# Interface changes in a minibinder against a bacterial DUF5615 domain-containing protein

The starting design was a 74-residue minibinder that laid its second and third helices against a bacterial DUF5615 domain-containing protein. All structures and binding effects here were predicted, and experiments might show otherwise.

Target sequence: MNFVADESCARPVIQALREAGHDVVAIAEIAKGATDDQVLERALKEKRVLITEDRDFGELIYARGRSSAGVILVRFPSRARRAKSATVIQAVSKLGSRLGDAFTVVEPGRLRISSRP

Starting design: QKYSKEKYSSEEMYSIAKSLAEKYKDGNEETQGIYIFAKVLLTFLEKIEKSGSEEDEDDLEEAQFMVQTLLEAQ

Structure prediction before any mutation:
């Protein structure tokens, strides 16, 4: 699948997705300092699922509704770094193309999925 | 002897993870997070066992966190 990771997304998550064969654009690598709107515009134009750990950014995109790509909001405590990347990989494998039309929150022991408003 | 912090043995953690993964294998959207996390825990425990020791303290500490999270989630 095609993803864009904002600057809040941990590098181990990006690496794990790339190792699983996904195409991940990391804003930290190509467009450092991009605004939330610039990141969102890229996700829409390139049809990429946005991955973020920033709750406020994730909620902004959810509020925009049909003007967004799918979103994965990753919410893990710092003590669970290794569990975070492994859980994201399993969630992506299980949900597949449904991620493109959803706002998905990935948490320890919980996976919440909302259709885009 | 009482624990000041709750800890599970590797065998207890494996039993819990295996039981939850089996229980929620064909679950729904409300339980799939438990299933996924239980499978992640199983992978961590298999890694620790194959190392032949508990030399990776960080993995063991994360495993304890995952077990407690799973028990709270169900």

On binder helix 2, Gln32, Ile36 and Val40 lay along the target helix bearing Ala86 to Lys94, while Phe37 met target Phe76, Pro108 and Gly109. On binder helix 3, Glu62 hydrogen-bonded to the backbone of target Arg82 and Ala83, and Phe65 rested against target Pro77, Arg79, Ala80 and Pro108.

## Helix 2 along the target helix

The first variant combined I36M and F44Y. Binder Ile36 had touched target Gln90 and Lys94, and Phe44 target Arg82. Scoring the pair predicted poorer binding than for the starting design, which was retained. Met36 reached target Gln90, Ala91 and Leu111 but left Lys94, while Tyr44 stayed on target Arg82. Flexible methionine may have fitted less snugly, though neither change was isolated.

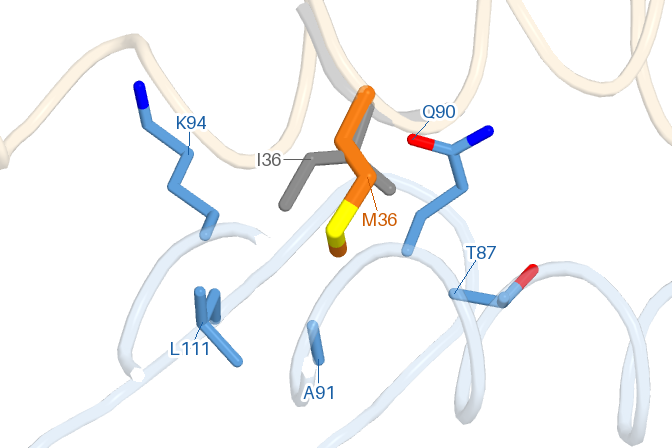
I36M near target Gln90, Ala91 and Lys94, with the old side chain gray, the new one orange and target residues blue. The close-ups each come from a single predicted structure, whose polar contacts are dashed; the text follows the consensus of the predictions, so the two can differ.

Next came Q32L and F44M, where Gln32 had met target Lys94 and Leu111, and Phe44 target Arg82. These seemed to leave modelled affinity higher, and the variant became the best design so far. Leu32 kept the same partners, Met44 met target Ala83, and binder Ile36 added target Thr87. Leucine plausibly suited the hydrocarbon of its neighbours better than glutamine, but either change could have contributed.

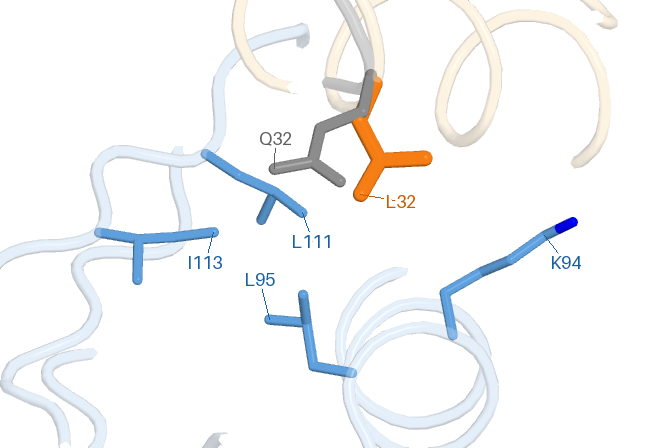
Q32L beside target Lys94, Leu95, Leu111 and Ile113.

## The flanks of helix 3

T69F and A73S altered a threonine resting on target Pro108 and an alanine grazing target Gly109. After these changes, the binder was predicted to lose much affinity relative to the best design so far. Phe69 held target Pro108 and Ser73 had no lasting partner, but binder Phe65 lost target Pro108 and binder Phe37 lost target Phe76. The added ring may have crowded its neighbours.

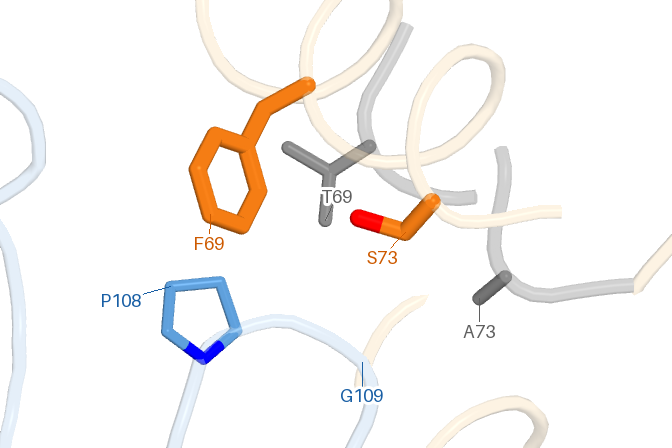
T69F and A73S beside target Pro108 and Gly109.

K5G and D58E replaced two residues lacking persistent target contacts. Scoring suggested essentially unchanged predicted binding, and the variant was not adopted. Loop residue Gly5 stayed off the interface, while Glu58 formed a salt bridge with target Arg82. Such pairs often yield little, because both charges must shed water.

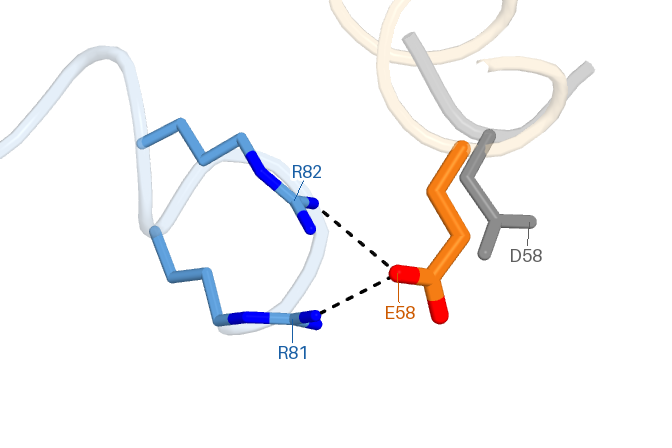
D58E beside target Arg81 and Arg82.

## Nonpolar contacts across both helices

L32E and M66A replaced the leucine on target Lys94 and Leu111 and the methionine on target Ala83. They appeared to leave computed affinity lower. Glu32 formed a salt bridge with target Arg98, and Ala66 made no lasting contact. The new charge pair probably did not repay the lost nonpolar packing.

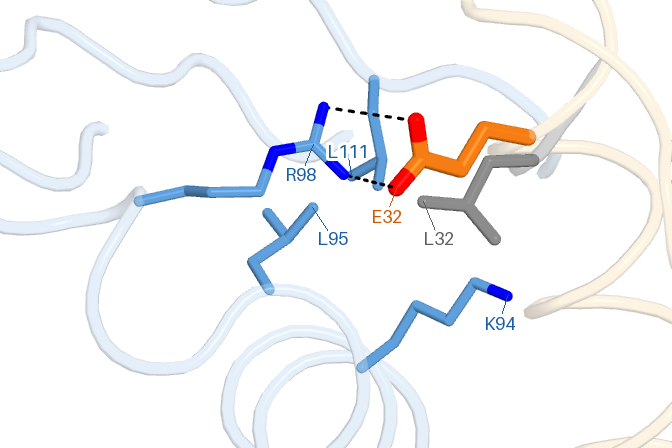
L32E near target Lys94, Arg98 and Leu111.

L32H and F65L altered the same leucine and the ring covering target Pro77, Arg79, Ala80 and Pro108. Afterwards, the binder was expected to show a large loss of affinity. His32 retained only target Lys94 and Leu65 had no stable partner, although binder Glu61 paired with target Arg79. Thinner packing at both sites was the likely cause.

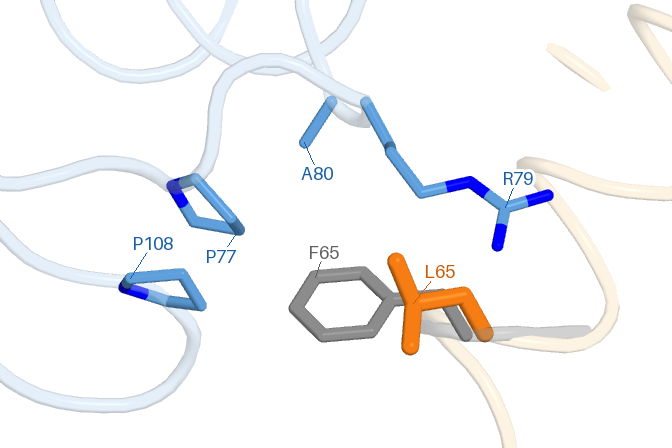
F65L beside target Pro77, Arg79, Ala80 and Pro108.

Another variant carried I34S and F37H. Ile34 had shared a backbone hydrogen bond with target Gly109, and Phe37 had touched target Phe76, Pro108 and Gly109. The calculation pointed to poorer binding. Ser34 lost its bond, and His37 left target Phe76 while adding target Thr87 and Arg110 and hydrogen bonds to the backbone of target Glu107 and Gly109. These polar contacts perhaps failed to offset the cost of burying histidine.

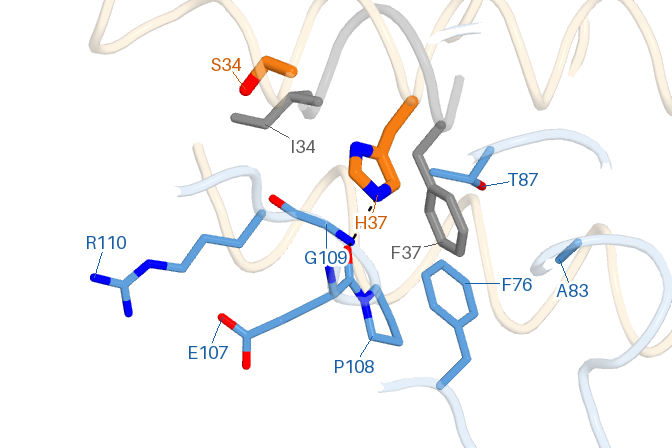
F37H and I34S near target Phe76, Glu107, Pro108 and Gly109.

E62A and F65M replaced the glutamate bonded to the backbone of target Arg82 and Ala83 and the ring spanning target Pro77 and Pro108. They seemed to leave predicted affinity far lower. Ala62 only skimmed the surface, and Met65 kept just target Pro108. The binder shifted, and its Leu32 and Ile34 lost their contacts, suggesting that these helix 3 residues helped position helix 2.

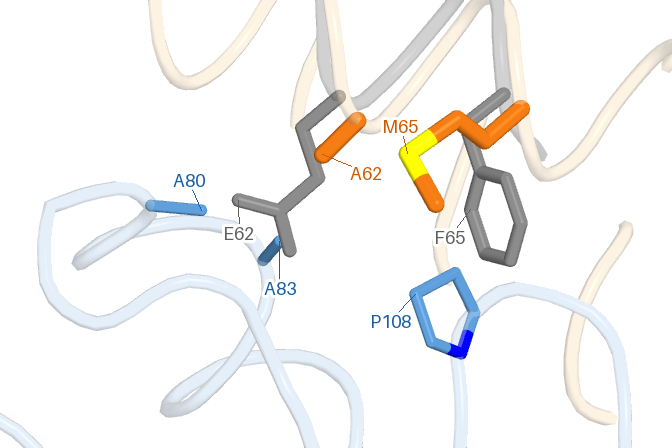
E62A and F65M near target Ala80, Ala83 and Pro108, with the old binder laid onto the new pose.

E29W and V40H followed. Glu29 had paired with target Arg98 and touched target Ile113, while Val40 had rested on target Ala86. After both changes, a severe loss of affinity was predicted. The binder could not be placed reliably, so contacts offered no explanation, although either larger side chain might have obstructed helix 2.

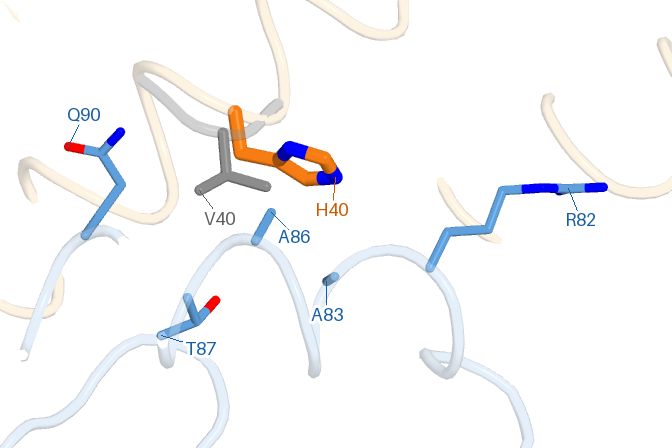
V40H near target Ala83, Ala86, Thr87 and Gln90.

## The arginine pair and neighbouring aromatic sites

D58E and D59A changed adjacent aspartates, the first without a regular partner and the second salt-bridged to target Arg82. Scoring predicted better binding, and both joined Q32L and F44M in the best design so far. Glu58 bridged target Arg81 and Arg82, while Ala59 still touched the latter. Since D58E had been neutral alongside K5G, removing the neighbouring acid may have freed the longer glutamate to engage both arginines.

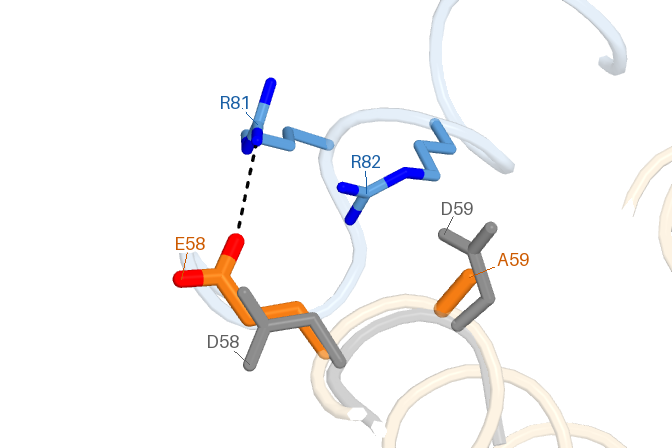
D59A and D58E beside target Arg81 and Arg82.

M13L and F65Y changed a helix 1 methionine outside the interface and the ring on target Pro77, Arg79, Ala80 and Pro108. Modelled affinity seemed to stay about where it was, and neither change was kept. Leu13 remained uninvolved, and Tyr65 held all those partners except Pro108. A retained aromatic ring probably preserved most of the packing.

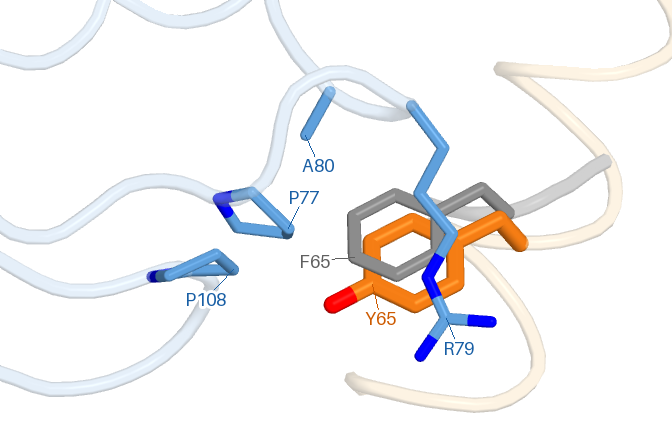
F65Y beside target Pro77, Arg79, Ala80 and Pro108.

G33Y and F37V altered a glycine brushing target Gly109 to Leu111 and the ring on target Phe76, Ala83, Pro108 and Gly109. After this exchange, expected affinity fell far below that of the best design so far. Tyr33 met target Arg110 and Leu111, but Val37 kept only target Gly109, and binder Ile34 lost its backbone bond. Bulk added nearby apparently could not replace the ring.

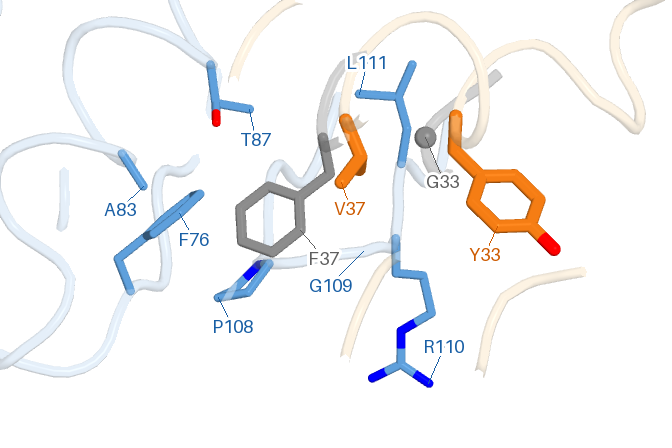
F37V and G33Y near target Phe76, Gly109, Arg110 and Leu111.

K5G and F65Y were then paired, changing the noncontacting loop lysine and the ring between target Pro77 and Pro108. Scoring suggested little change in predicted binding, and the best design so far stood. Tyr65 kept every partner of the phenylalanine this time, again implying that the hydroxyl was tolerated without benefit.

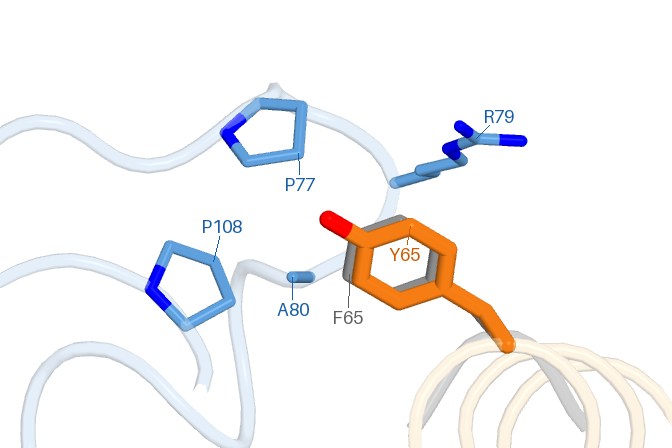
F65Y against target Pro77, Arg79, Ala80 and Pro108.

## The backbone around target Arg82

F37G and E62I removed the ring on target Phe76, Ala83, Pro108 and Gly109, and the carboxylate that bonded to the backbone of target Arg81 to Ala83 and paired with Arg82. They appeared to leave computed affinity much lower. Gly37 had no lasting contact, and Ile62 touched target Arg79, Ala80 and Arg82 without hydrogen bonds. Either loss could have dominated.

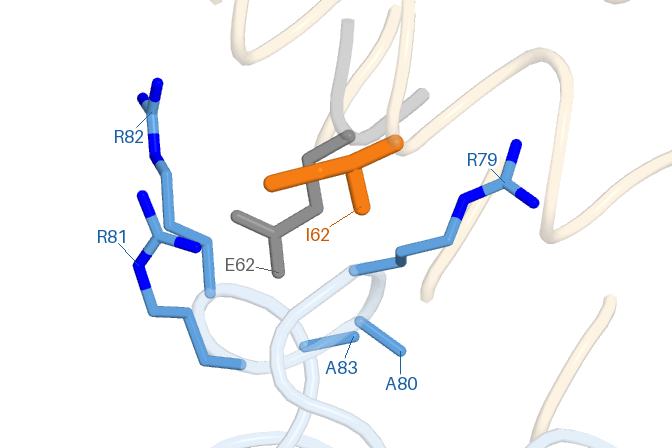
E62I beside target Arg79 to Ala83.

E55D and E62N changed a glutamate grazing target Arg82 and the backbone-binding glutamate. After these changes, the binder was predicted to roughly match the best design so far, which was retained. Asp55 lacked a stable partner, while Asn62 hydrogen-bonded to the backbone of target Arg79 to Arg82. Backbone bonding thus seemed more important at binder position 62 than charge, although a new salt bridge from binder Asp56 to target Arg82 may have compensated.

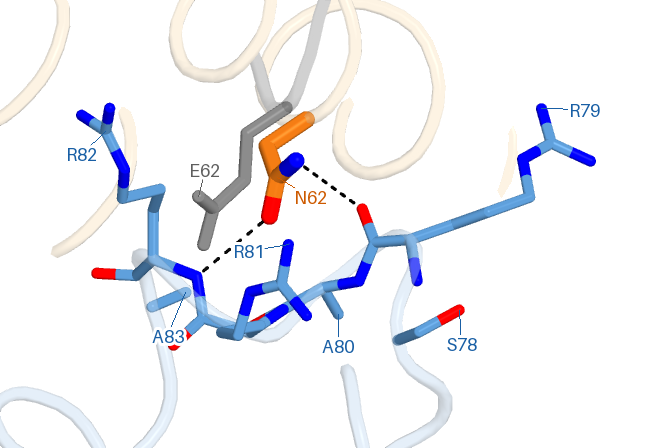
E62N beside target Ser78 to Ala83.

Y35M and E62P replaced a tyrosine on target Lys94 and the same backbone-binding glutamate. The calculation indicated poorer binding. Met35 kept its partner, but Pro62 merely touched target Arg82, and binder Glu58 lost its salt bridges. Proline offered no side-chain hydrogen bonds and may also have distorted helix 3.

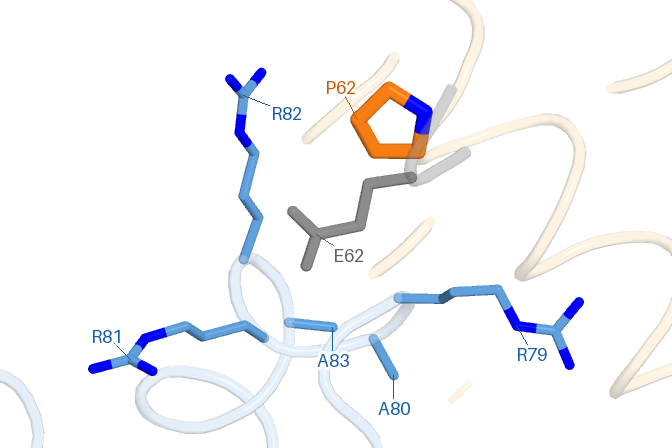
E62P beside target Arg79 to Ala83.

## The surface around target Pro77 and Pro108

A59D and F65L changed the alanine on target Arg82 and the ring on target Pro77, Arg79, Ala80 and Pro108. They seemed to leave predicted affinity far lower. Asp59 regained its salt bridge to target Arg82 as binder Glu58 lost that pairing, and Leu65 reached only target Arg79. The acids may have competed, and leucine again appeared unable to span the aromatic site.

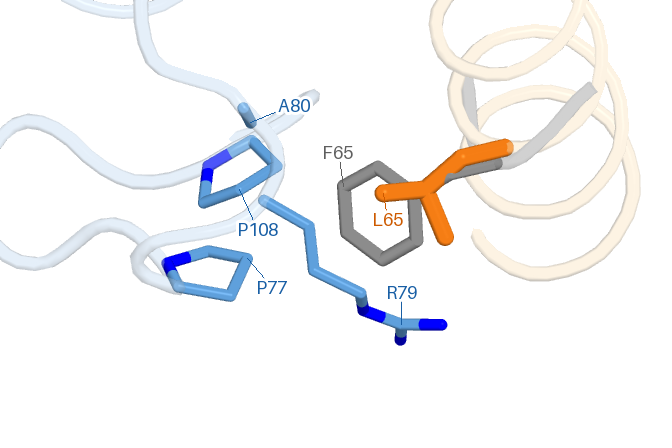
F65L near target Pro77, Arg79, Ala80 and Pro108.

E55Q and T69F altered the glutamate skimming target Arg82 and the threonine on target Pro108. Afterwards, the binder was expected to lose affinity relative to the best design so far. Gln55 had no regular partner, while Phe69 covered target Pro77 and Pro108. Binder Phe65 lost target Pro108, as in the earlier T69F variant, suggesting that the rings competed for one surface.

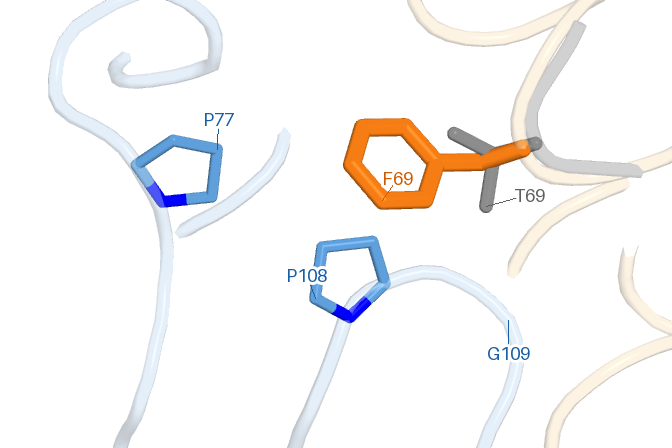
T69F beside target Pro77, Pro108 and Gly109.

## The whole interface

The overall best design carried Q32L, F44M, D58E and D59A. It was predicted to bind far better than the starting design, with a confidently modelled interface.

Final design: QKYSKEKYSSEEMYSIAKSLAEKYKDGNEETLGIYIFAKVLLTMLEKIEKSGSEEDEEALEEAQFMVQTLLEAQ

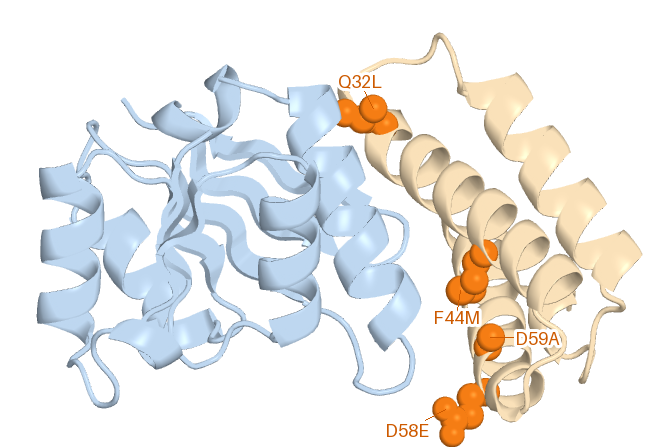
The final complex, with the target pale blue, the binder pale orange and side chains differing from the start as orange spheres.

The predictions favored two aromatic anchors around target Pro108: phenylalanine at binder position 37 and phenylalanine or tyrosine at 65. Binder position 62 called for a side chain able to hydrogen-bond to the backbone near target Arg82, either glutamate or asparagine. Around this core, the preferred binder combined nonpolar Leu32 and Met44 with Glu58 beside a small, neutral Ala59 facing the target arginines. It also retained Glu29, Ile36, Val40 and Met66, and the backbone bond from Ile34 to target Gly109.

Although changes came in pairs and individual effects remained inferences, the predictions argued against removing either aromatic anchor or placing a nonpolar residue at binder position 62. They also disfavored variants with glutamate or histidine at 32, or with bulky rings at 29, 33, 40 or 69.